# Fitting a helical minibinder to alkylmercury lyase

How can a pair of helices grip a surface made largely of loops and short strands? This site on an alkylmercury lyase from Streptomycetaceae mixes hydrophobic side chains with serines, charges and exposed backbone. A binder must cover the greasy parts without stranding the polar ones.

Target sequence: MRITVLTVPECPNAPLALERITAALAGRTPKVELVEVHDQEQAAEHGMTGSPTILLDGVDLFPPAGAAASVSCRLYRDADGTVAGAPSVAALREAFTGAGRAETRAPANCSPP

Starting minibinder, 94 residues: MSREEYIRLLRRLARKTRRAKMSEKARQETLTYVMAIIWALKVNPSLEQLQYDLENIRDHMELSRPKLGKFPVFREAMEILERALEEFDPANHQ

Computed backbone of the complex, before any changes:
Amino acid sequence: MRITVLTVPECPNAPLALERITAALAGRTPKVELVEVHDQEQAAEHGMTGSPTILLDGVDLFPPAGAAASVSCRLYRDADGTVAGAPSVAALREAFTGAGRAETRAPANCSPP
Amino acid sequence: MSREEYIRLLRRLARKTRRAKMSEKARQETLTYVMAIIWALKVNPSLEQLQYDLENIRDHMELSRPKLGKFPVFREAMEILERALEEFDPANHQ
């Protein structure tokens, strides 16, 4: 299991995302990699649809509907409608658990044009 | 107005929001939006990319309006965003 956090340099929400990822892992120690993305071309190459974007084994954990690659802030909305610059610990925990259950399935690779 | 001038307005609004009479949850949500607008203005070199990101922020703020629209600082953030959308519209710079 490999977690990739795509960010722009000095992103104000990257520390929040890393803190919440650590909490959601609950002592598990998968590879966590921070990848800096500097421009629109790199965002498209890495699949960053706003900073931060969180990939599990290369797949966006919170795929946005129809989003284009972007170097701006990514907004995350919780089930109760609360907006933040990173997913909640609960959402991350569920996504990590769901990925474990889906490991026998190939995830759908949505590659919009 | 220049992007830097909008950023200065938004930083003053962030200071107002930190002092505003509102729940901490509502304050942090409003600050999240204010910071997102600031960042969009700072990092997008093209007006097309800026327009895309600002429109996305506006759509999110519209979903929050039933809960946050009662707060003057949230309404001010929306007003500044709408001004920036008009100011930096690629169609106005052809």
């Amino acid at each position: 299991m490999r977690i990739t956090v795509l960010t722009v340099p000095e992103c104000p929400n990257a520390p929040l995302a890393l803190e919440r990822i650590t909490a959601a892992l609950a002592g598990r120690t998968p590879k966590v990699e921070l990848v800096e993305v500097h421009d629109q071309e790199q965002a498209a190459e890495h699949g960053m649809t706003g900073s931060p974007t969180i990939l599990l084994d290369g797949v966006d954990l919170f795929p946005p509907a129809g989003a284009a690659a972007s170097v701006s802030c990514r907004l995350y909305r919780d089930a109760d409608g609360t907006v933040a610059g990173a997913p909640s610990v609960a959402a991350l925990r569920e996504a990590f658990t769901g990925a474990g259950r889906a490991e026998t399935r190939a995830p759908a690779n949505c590659s919009p044009p | 107005m220049s992007r830097e001038e909008y950023i200065r307005l938004l930083r003053r609004l962030a200071r107002k929001t930190r002092r505003a009479k509102m729940s901490e949850k509502a304050r942090q949500e409003t600050l999240t939006y204010v910071m997102a607008i600031i960042w969009a203005l700072k990092v997008n070199p093209s007006l097309e990319q800026l327009q895309y990101d600002l429109e996305n922020i506006r759509d999110h703020m519209e979903l929050s309006r039933p809960k946050l629209g009662k707060f003057p600082v949230f309404r001010e953030a929306m007003e500044i965003l709408e001004r920036a959308l008009e100011e930096f519209d690629p169609a106005n710079h052809q």

Every structure here, and every gain, loss or tie, is a computed estimate rather than a measurement. Each mutant is built on, and compared with, the best design so far, called the working design. Residues belong to the binder unless marked as the target's.

## The target's arginine and the surrounding rim

S64, on helix 3, hydrogen-bonds to target R77. How does S64D change binding?

Result: It boosts predicted binding, and D64 enters the working design. Aspartate forms a salt bridge with target R77, probably a stronger pairing than a neutral hydroxyl offers.

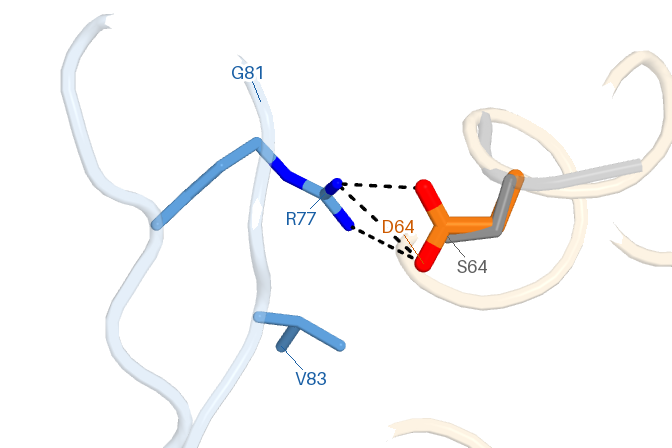
S64D near target R77, G81 and V83, with the old side chain gray, the new one orange and target residues blue. The close-ups each come from a single predicted structure, whose polar contacts are dashed; the text counts only contacts that most of the models share.

Q49, also on helix 3, hydrogen-bonds to and rests against target Q40, while D64 pairs with target R77. Is the Q49L and D64L mutant a stronger binder?

Result: No, it is predicted to be far weaker, with no reliable binding arrangement. Leucine can replace neither polar interaction, though the two losses cannot be separated.

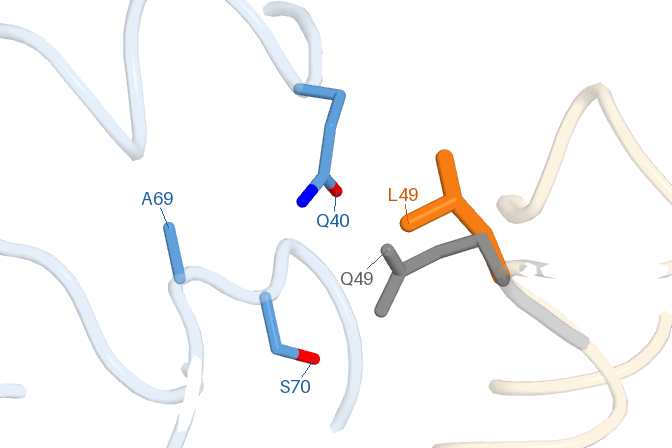
Q49L near target Q40, A69 and S70, with the mutant laid onto the earlier design's pose.

## Helix 2 and its neighbors

E29 lies against target T82 and V83, hydrogen-bonding to the latter's backbone, and M35 grazes target C73. If we make E29K and M35Q, do we lose affinity?

Result: Yes, predicted affinity falls sharply, and the model finds no convincing fit. Lysine's side chain cannot accept a hydrogen bond as glutamate's can, but the more polar Q35 may also contribute.

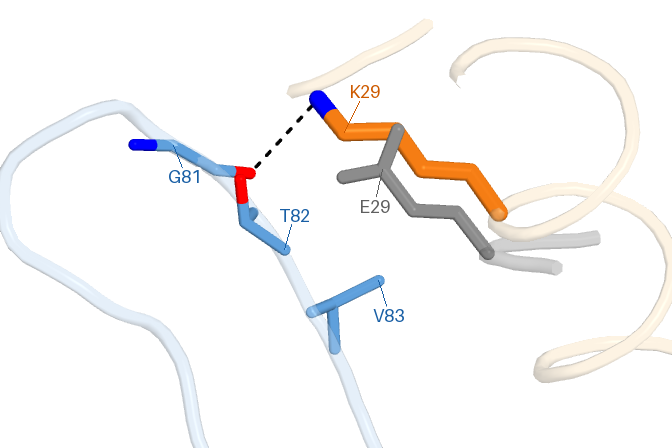
E29K near target G81, T82 and V83.

T32 sits against target A84. Tighter or looser after T32S?

Result: Much looser, by prediction. Serine still meets target A84, while contacts shift around W39 and D53. Threonine's methyl group may help seat the helix, but the contacts do not explain so large a drop.

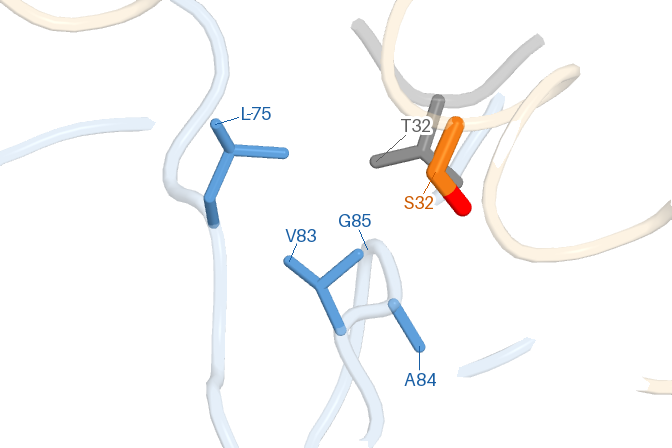
T32S near target L75, V83, A84 and G85.

W39 spreads over target V8, E10, C11, P12 and C73, while I57 on helix 3 only brushes target L75. With W39M and I57F, should we expect improvement?

Result: Yes, improvement is expected, and both are carried forward. M39 retains only target C73, while F57 settles onto target L75. The ring may fill spare space, or flexible methionine may ease the fit.

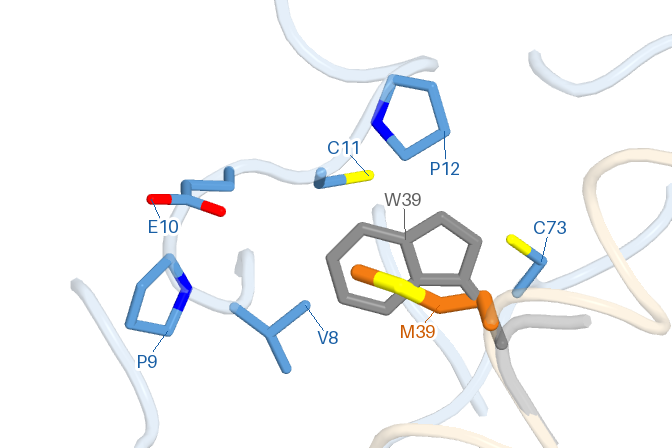
W39M near target V8, E10, C11, P12 and C73.

Now M39 touches target C73, and D64 pairs with target R77. What do the reversions M39W and D64S do?

Result: They erode predicted binding. Tryptophan reaches target V8, V71, S72 and C73, but S64 offers target R77 only a hydrogen bond. The missing salt bridge could be enough to explain this, leaving tryptophan's role unclear.

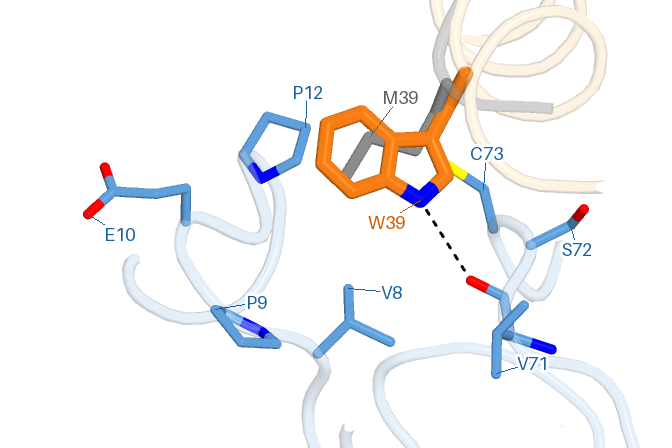
M39W near target V8, V71, S72 and C73.

## The hydrophobic center and its flanks

V43 rests on target V71 and S72, and F57 on target L75. Does the V43I and F57L mutant bind more strongly?

Result: No, the model rates it weaker. I43 trades target S72 for target V8, and L57 still meets target L75. These similar contacts offer no clear explanation.

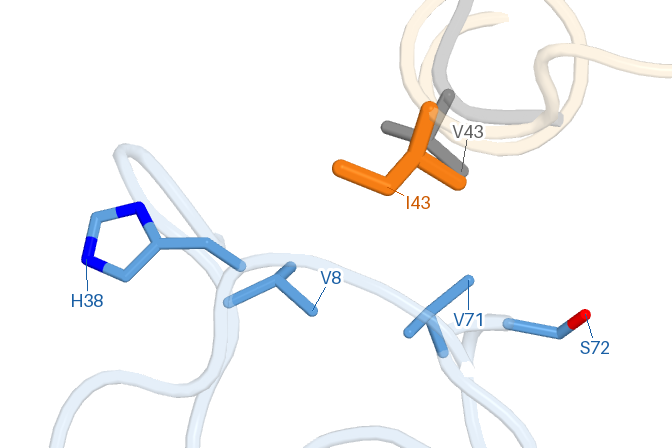
V43I near target V8, V71 and S72.

On helix 3, D53 hydrogen-bonds to target S70 and S72. H60 lies against target L75 and hydrogen-bonds to target R77. Do D53N and H60W cost affinity?

Result: No, predicted affinity rises, and both join the working design. N53 preserves the serine bonds without a charge. W60 gives up histidine's hydrogen bonds but covers target L75, Y76, R77 and V83, and F57 now reaches target C73. Broader burial and easier desolvation are both plausible reasons.

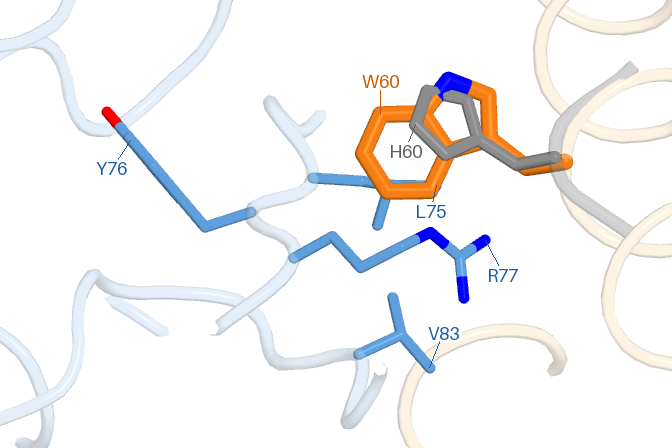
H60W near target L75, Y76, R77 and V83.

On helix 2, A36 nestles against target C73, and A40 skims target S72. Tighter or looser with A36L and A40Q?

Result: Far looser in the model, with no dependable placement of the binder. The helix probably runs too close to this loop for one or both larger side chains.

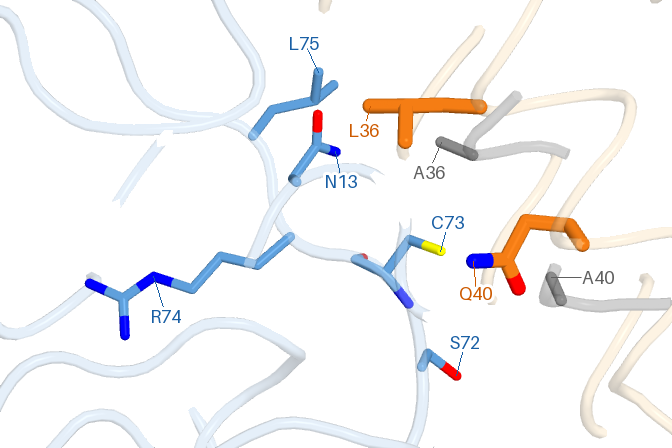
A36L and A40Q near target S72, C73, R74 and L75.

## Along the target's strand

E29 meets target T82 and V83, including its backbone bond, and M35 now lies on target P12. Should E29Y with M35I improve the binder?

Result: No, expect a steep decline. I35 keeps target P12, but Y29 holds only target T82. The lost grip on target V83 is a likely contributor.

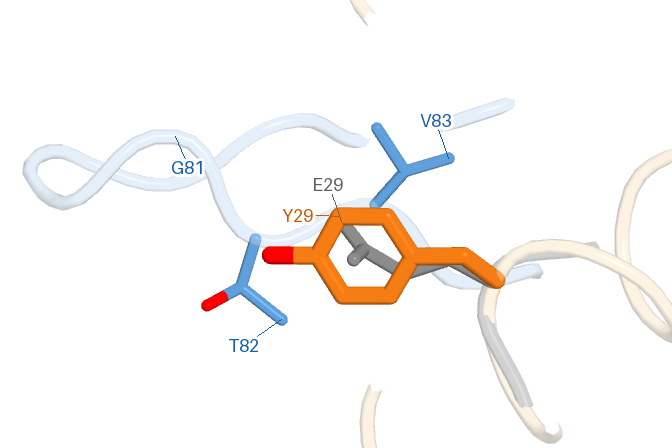
E29Y near target G81, T82 and V83.

E29 has those same strand contacts, and F57 covers target C73 and L75. How do E29M and F57I affect binding?

Result: They reduce predicted binding. M29 keeps the packing without the hydrogen bond, and I57 has no lasting target contact. Either loss could matter.

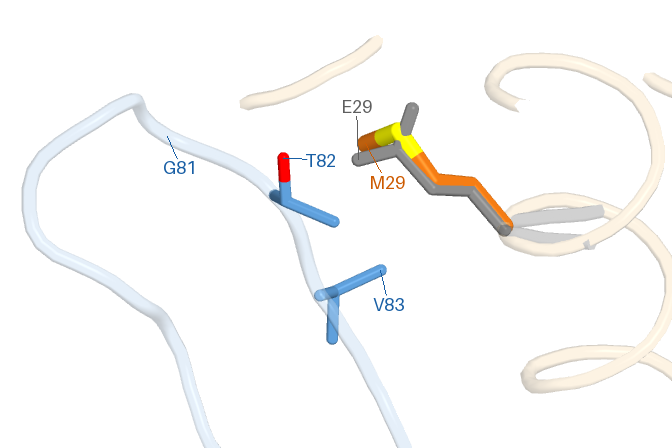
E29M near target G81, T82 and V83.

## Around the serine loop

V43 touches target V71, and N44, just beyond helix 2, hydrogen-bonds to target S72. Is the V43I and N44L mutant stronger?

Result: No, it is computed to be weaker. I43 adds target V8, while L44 merely leans on target S72. N53 loses its bond to target S70, and F57 slips off target C73. Added hydrophobic contact apparently fails to repay these losses.

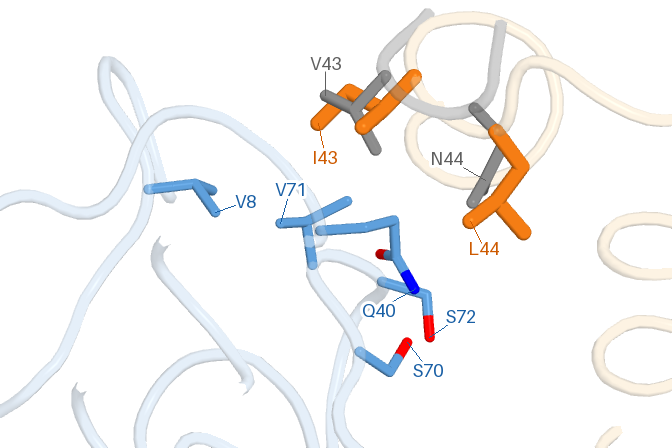
N44L and V43I near target V8, S70, V71 and S72.

A40 lightly touches target S72, and F57 spans target C73 and L75. Do we lose affinity with A40S and F57L?

Result: Yes, predicted affinity falls. S40 finds no consistent partner, and L57 reaches only target L75. Leucine may cover this patch less well, though serine could equally be responsible.

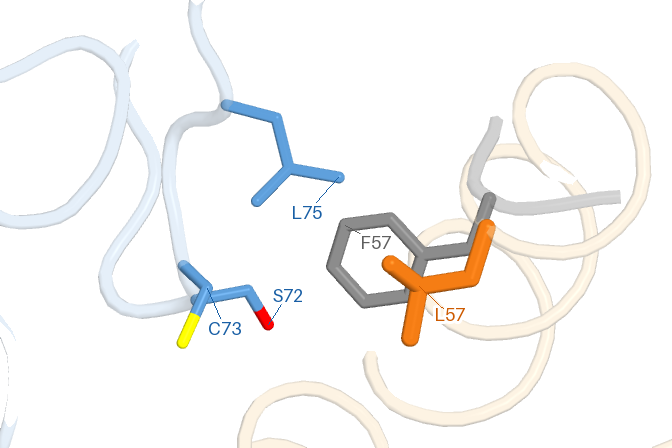
F57L near target S72, C73 and L75.

N44 hydrogen-bonds to target S72, and N53 to target S70 and S72. Tighter or looser after N44Y and N53Y?

Result: Much looser, the model predicts. Y44 makes its own hydrogen bonds to the loop, but Y53 only rests on target S70. M35 and M39 leave target P12, and K42 loses a salt bridge with target E10, suggesting that the bulky rings displace helix 2.

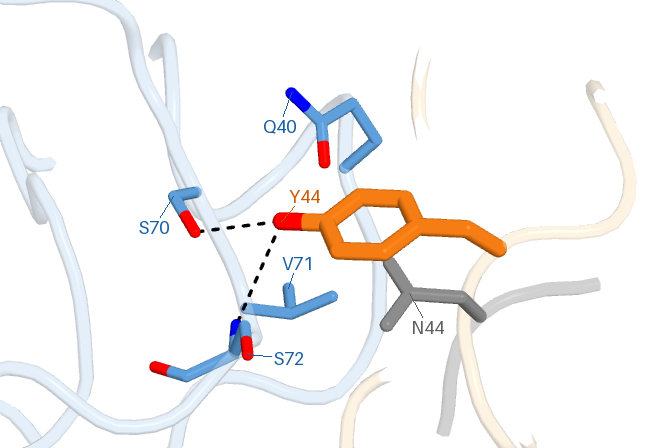
N44Y near target S70, V71 and S72.

A40 sits just within reach of target S72. Should we expect A40S alone to help?

Result: No, expect a decline. S40 hydrogen-bonds to target S72 this time, but F57 loses target C73. The hydroxyl may cost more to bury than it returns. The earlier paired loss therefore cannot be pinned on F57L.

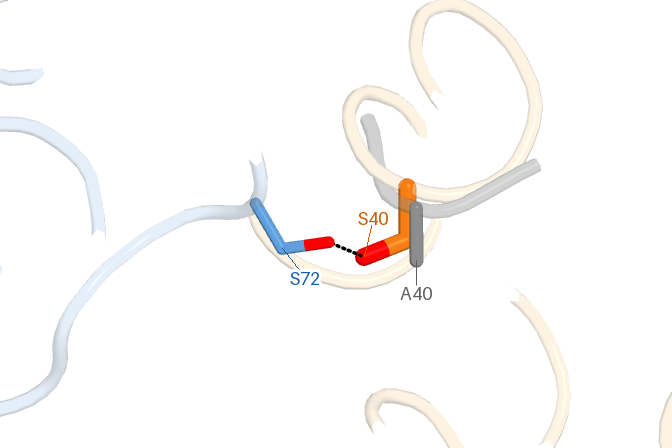
A40S beside target S72.

## Across the edges of the interface

M35 rests on target P12. How does M35V change binding?

Result: Predicted binding stays about the same, and the working design keeps methionine. Valine still meets target P12, so a smaller hydrophobic group seems sufficient. The salt bridge from K42 to target E10 disappears at little apparent cost.

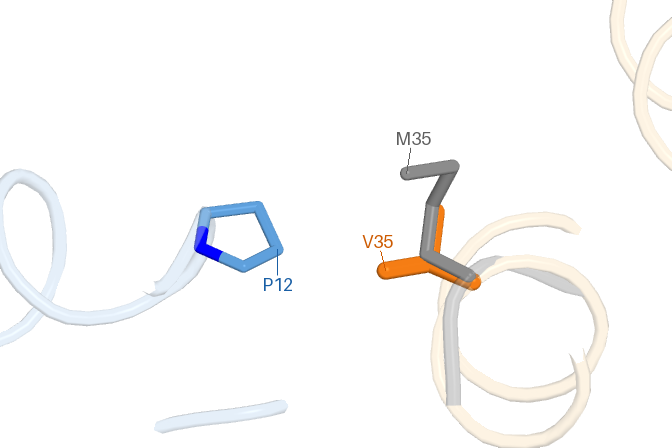
M35V beside target P12.

E29 grips target T82 and V83, and A40 grazes target S72. Is the E29P and A40G mutant a stronger binder?

Result: No, far weaker by prediction. P29 loses the backbone bond, and both new residues hardly reach the target. Proline and glycine also tend to destabilize helices, so helix 2 itself may suffer.

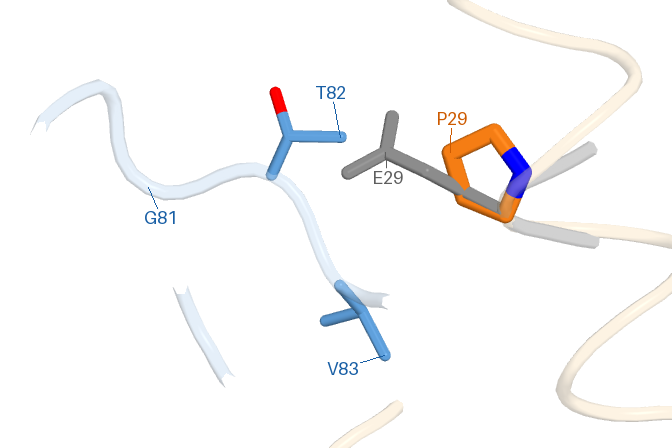
E29P near target G81, T82 and V83.

Y52, on helix 3, lies against target A68 and hydrogen-bonds to its backbone. Does Y52I cost affinity?

Result: No, predicted affinity is roughly kept, and the working design is unchanged. I52 makes no persistent contact, suggesting that tyrosine contributes little here.

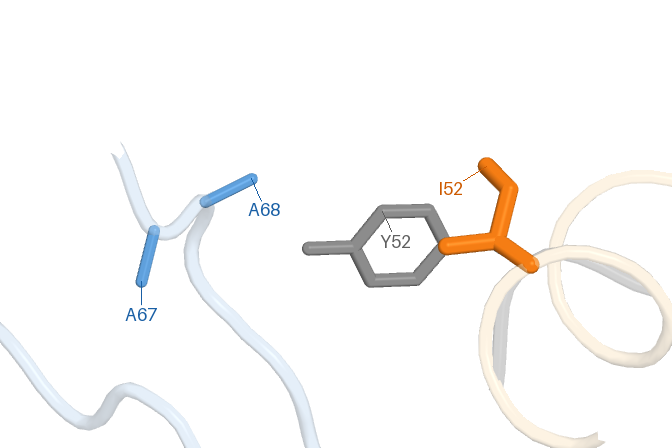
Y52I near target A67 and A68.

D64 forms its salt bridge with target R77. Tighter or looser after D64N?

Result: Far looser, as modelled. N64 loses target R77 and only brushes target G81 and V83, while M35 and K42 lose their partners. Asparagine is nearly aspartate's shape, so the missing charge is the likely cause.

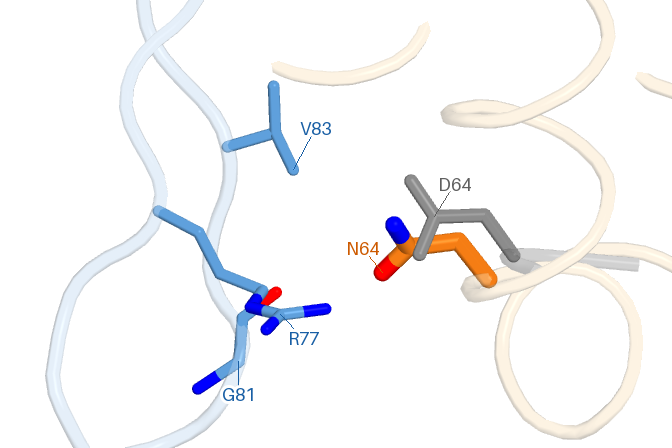
D64N near target R77, G81 and V83.

## What this target wants

The best design overall carries W39M, D53N, I57F, H60W and S64D, and is predicted to bind far better than the start, with a confidently modelled interface.

Its sequence: MSREEYIRLLRRLARKTRRAKMSEKARQETLTYVMAIIMALKVNPSLEQLQYNLENFRDWMELDRPKLGKFPVFREAMEILERALEEFDPANHQ

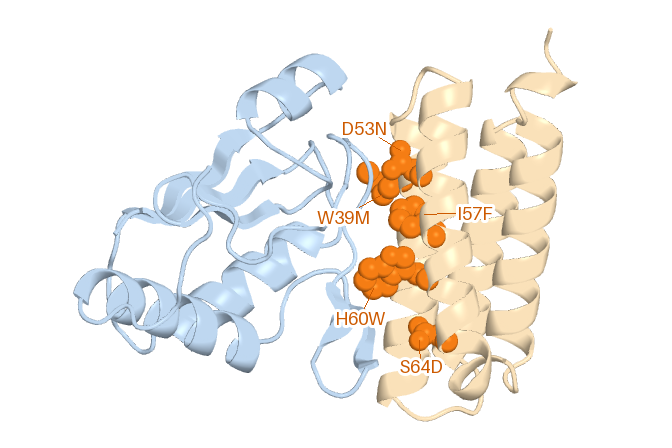
The whole final complex, target pale blue and binder pale orange, with side chains that differ from the start as orange spheres.

The predictions most clearly favor a negative charge at binder position 64, facing target R77, and threonine over serine at 32, against target A84. They also favor aromatic F57 and W60 over the patch around target L75, M39 on target P12 and C73, and compact polar N44 and N53 at the target's serines. E29 appears to secure the backbone of target V83. Evidence for this second group comes from paired replacements, so individual credit is uncertain.

The predictions favor keeping alanine at 36 and 40 and valine at 43, while 35 accepts valine and 52 accepts isoleucine. They argue against neutralizing D64, crowding the serine loop, placing helix breakers in helix 2, or trading well-placed hydrogen bonds for hydrophobic bulk at the rim.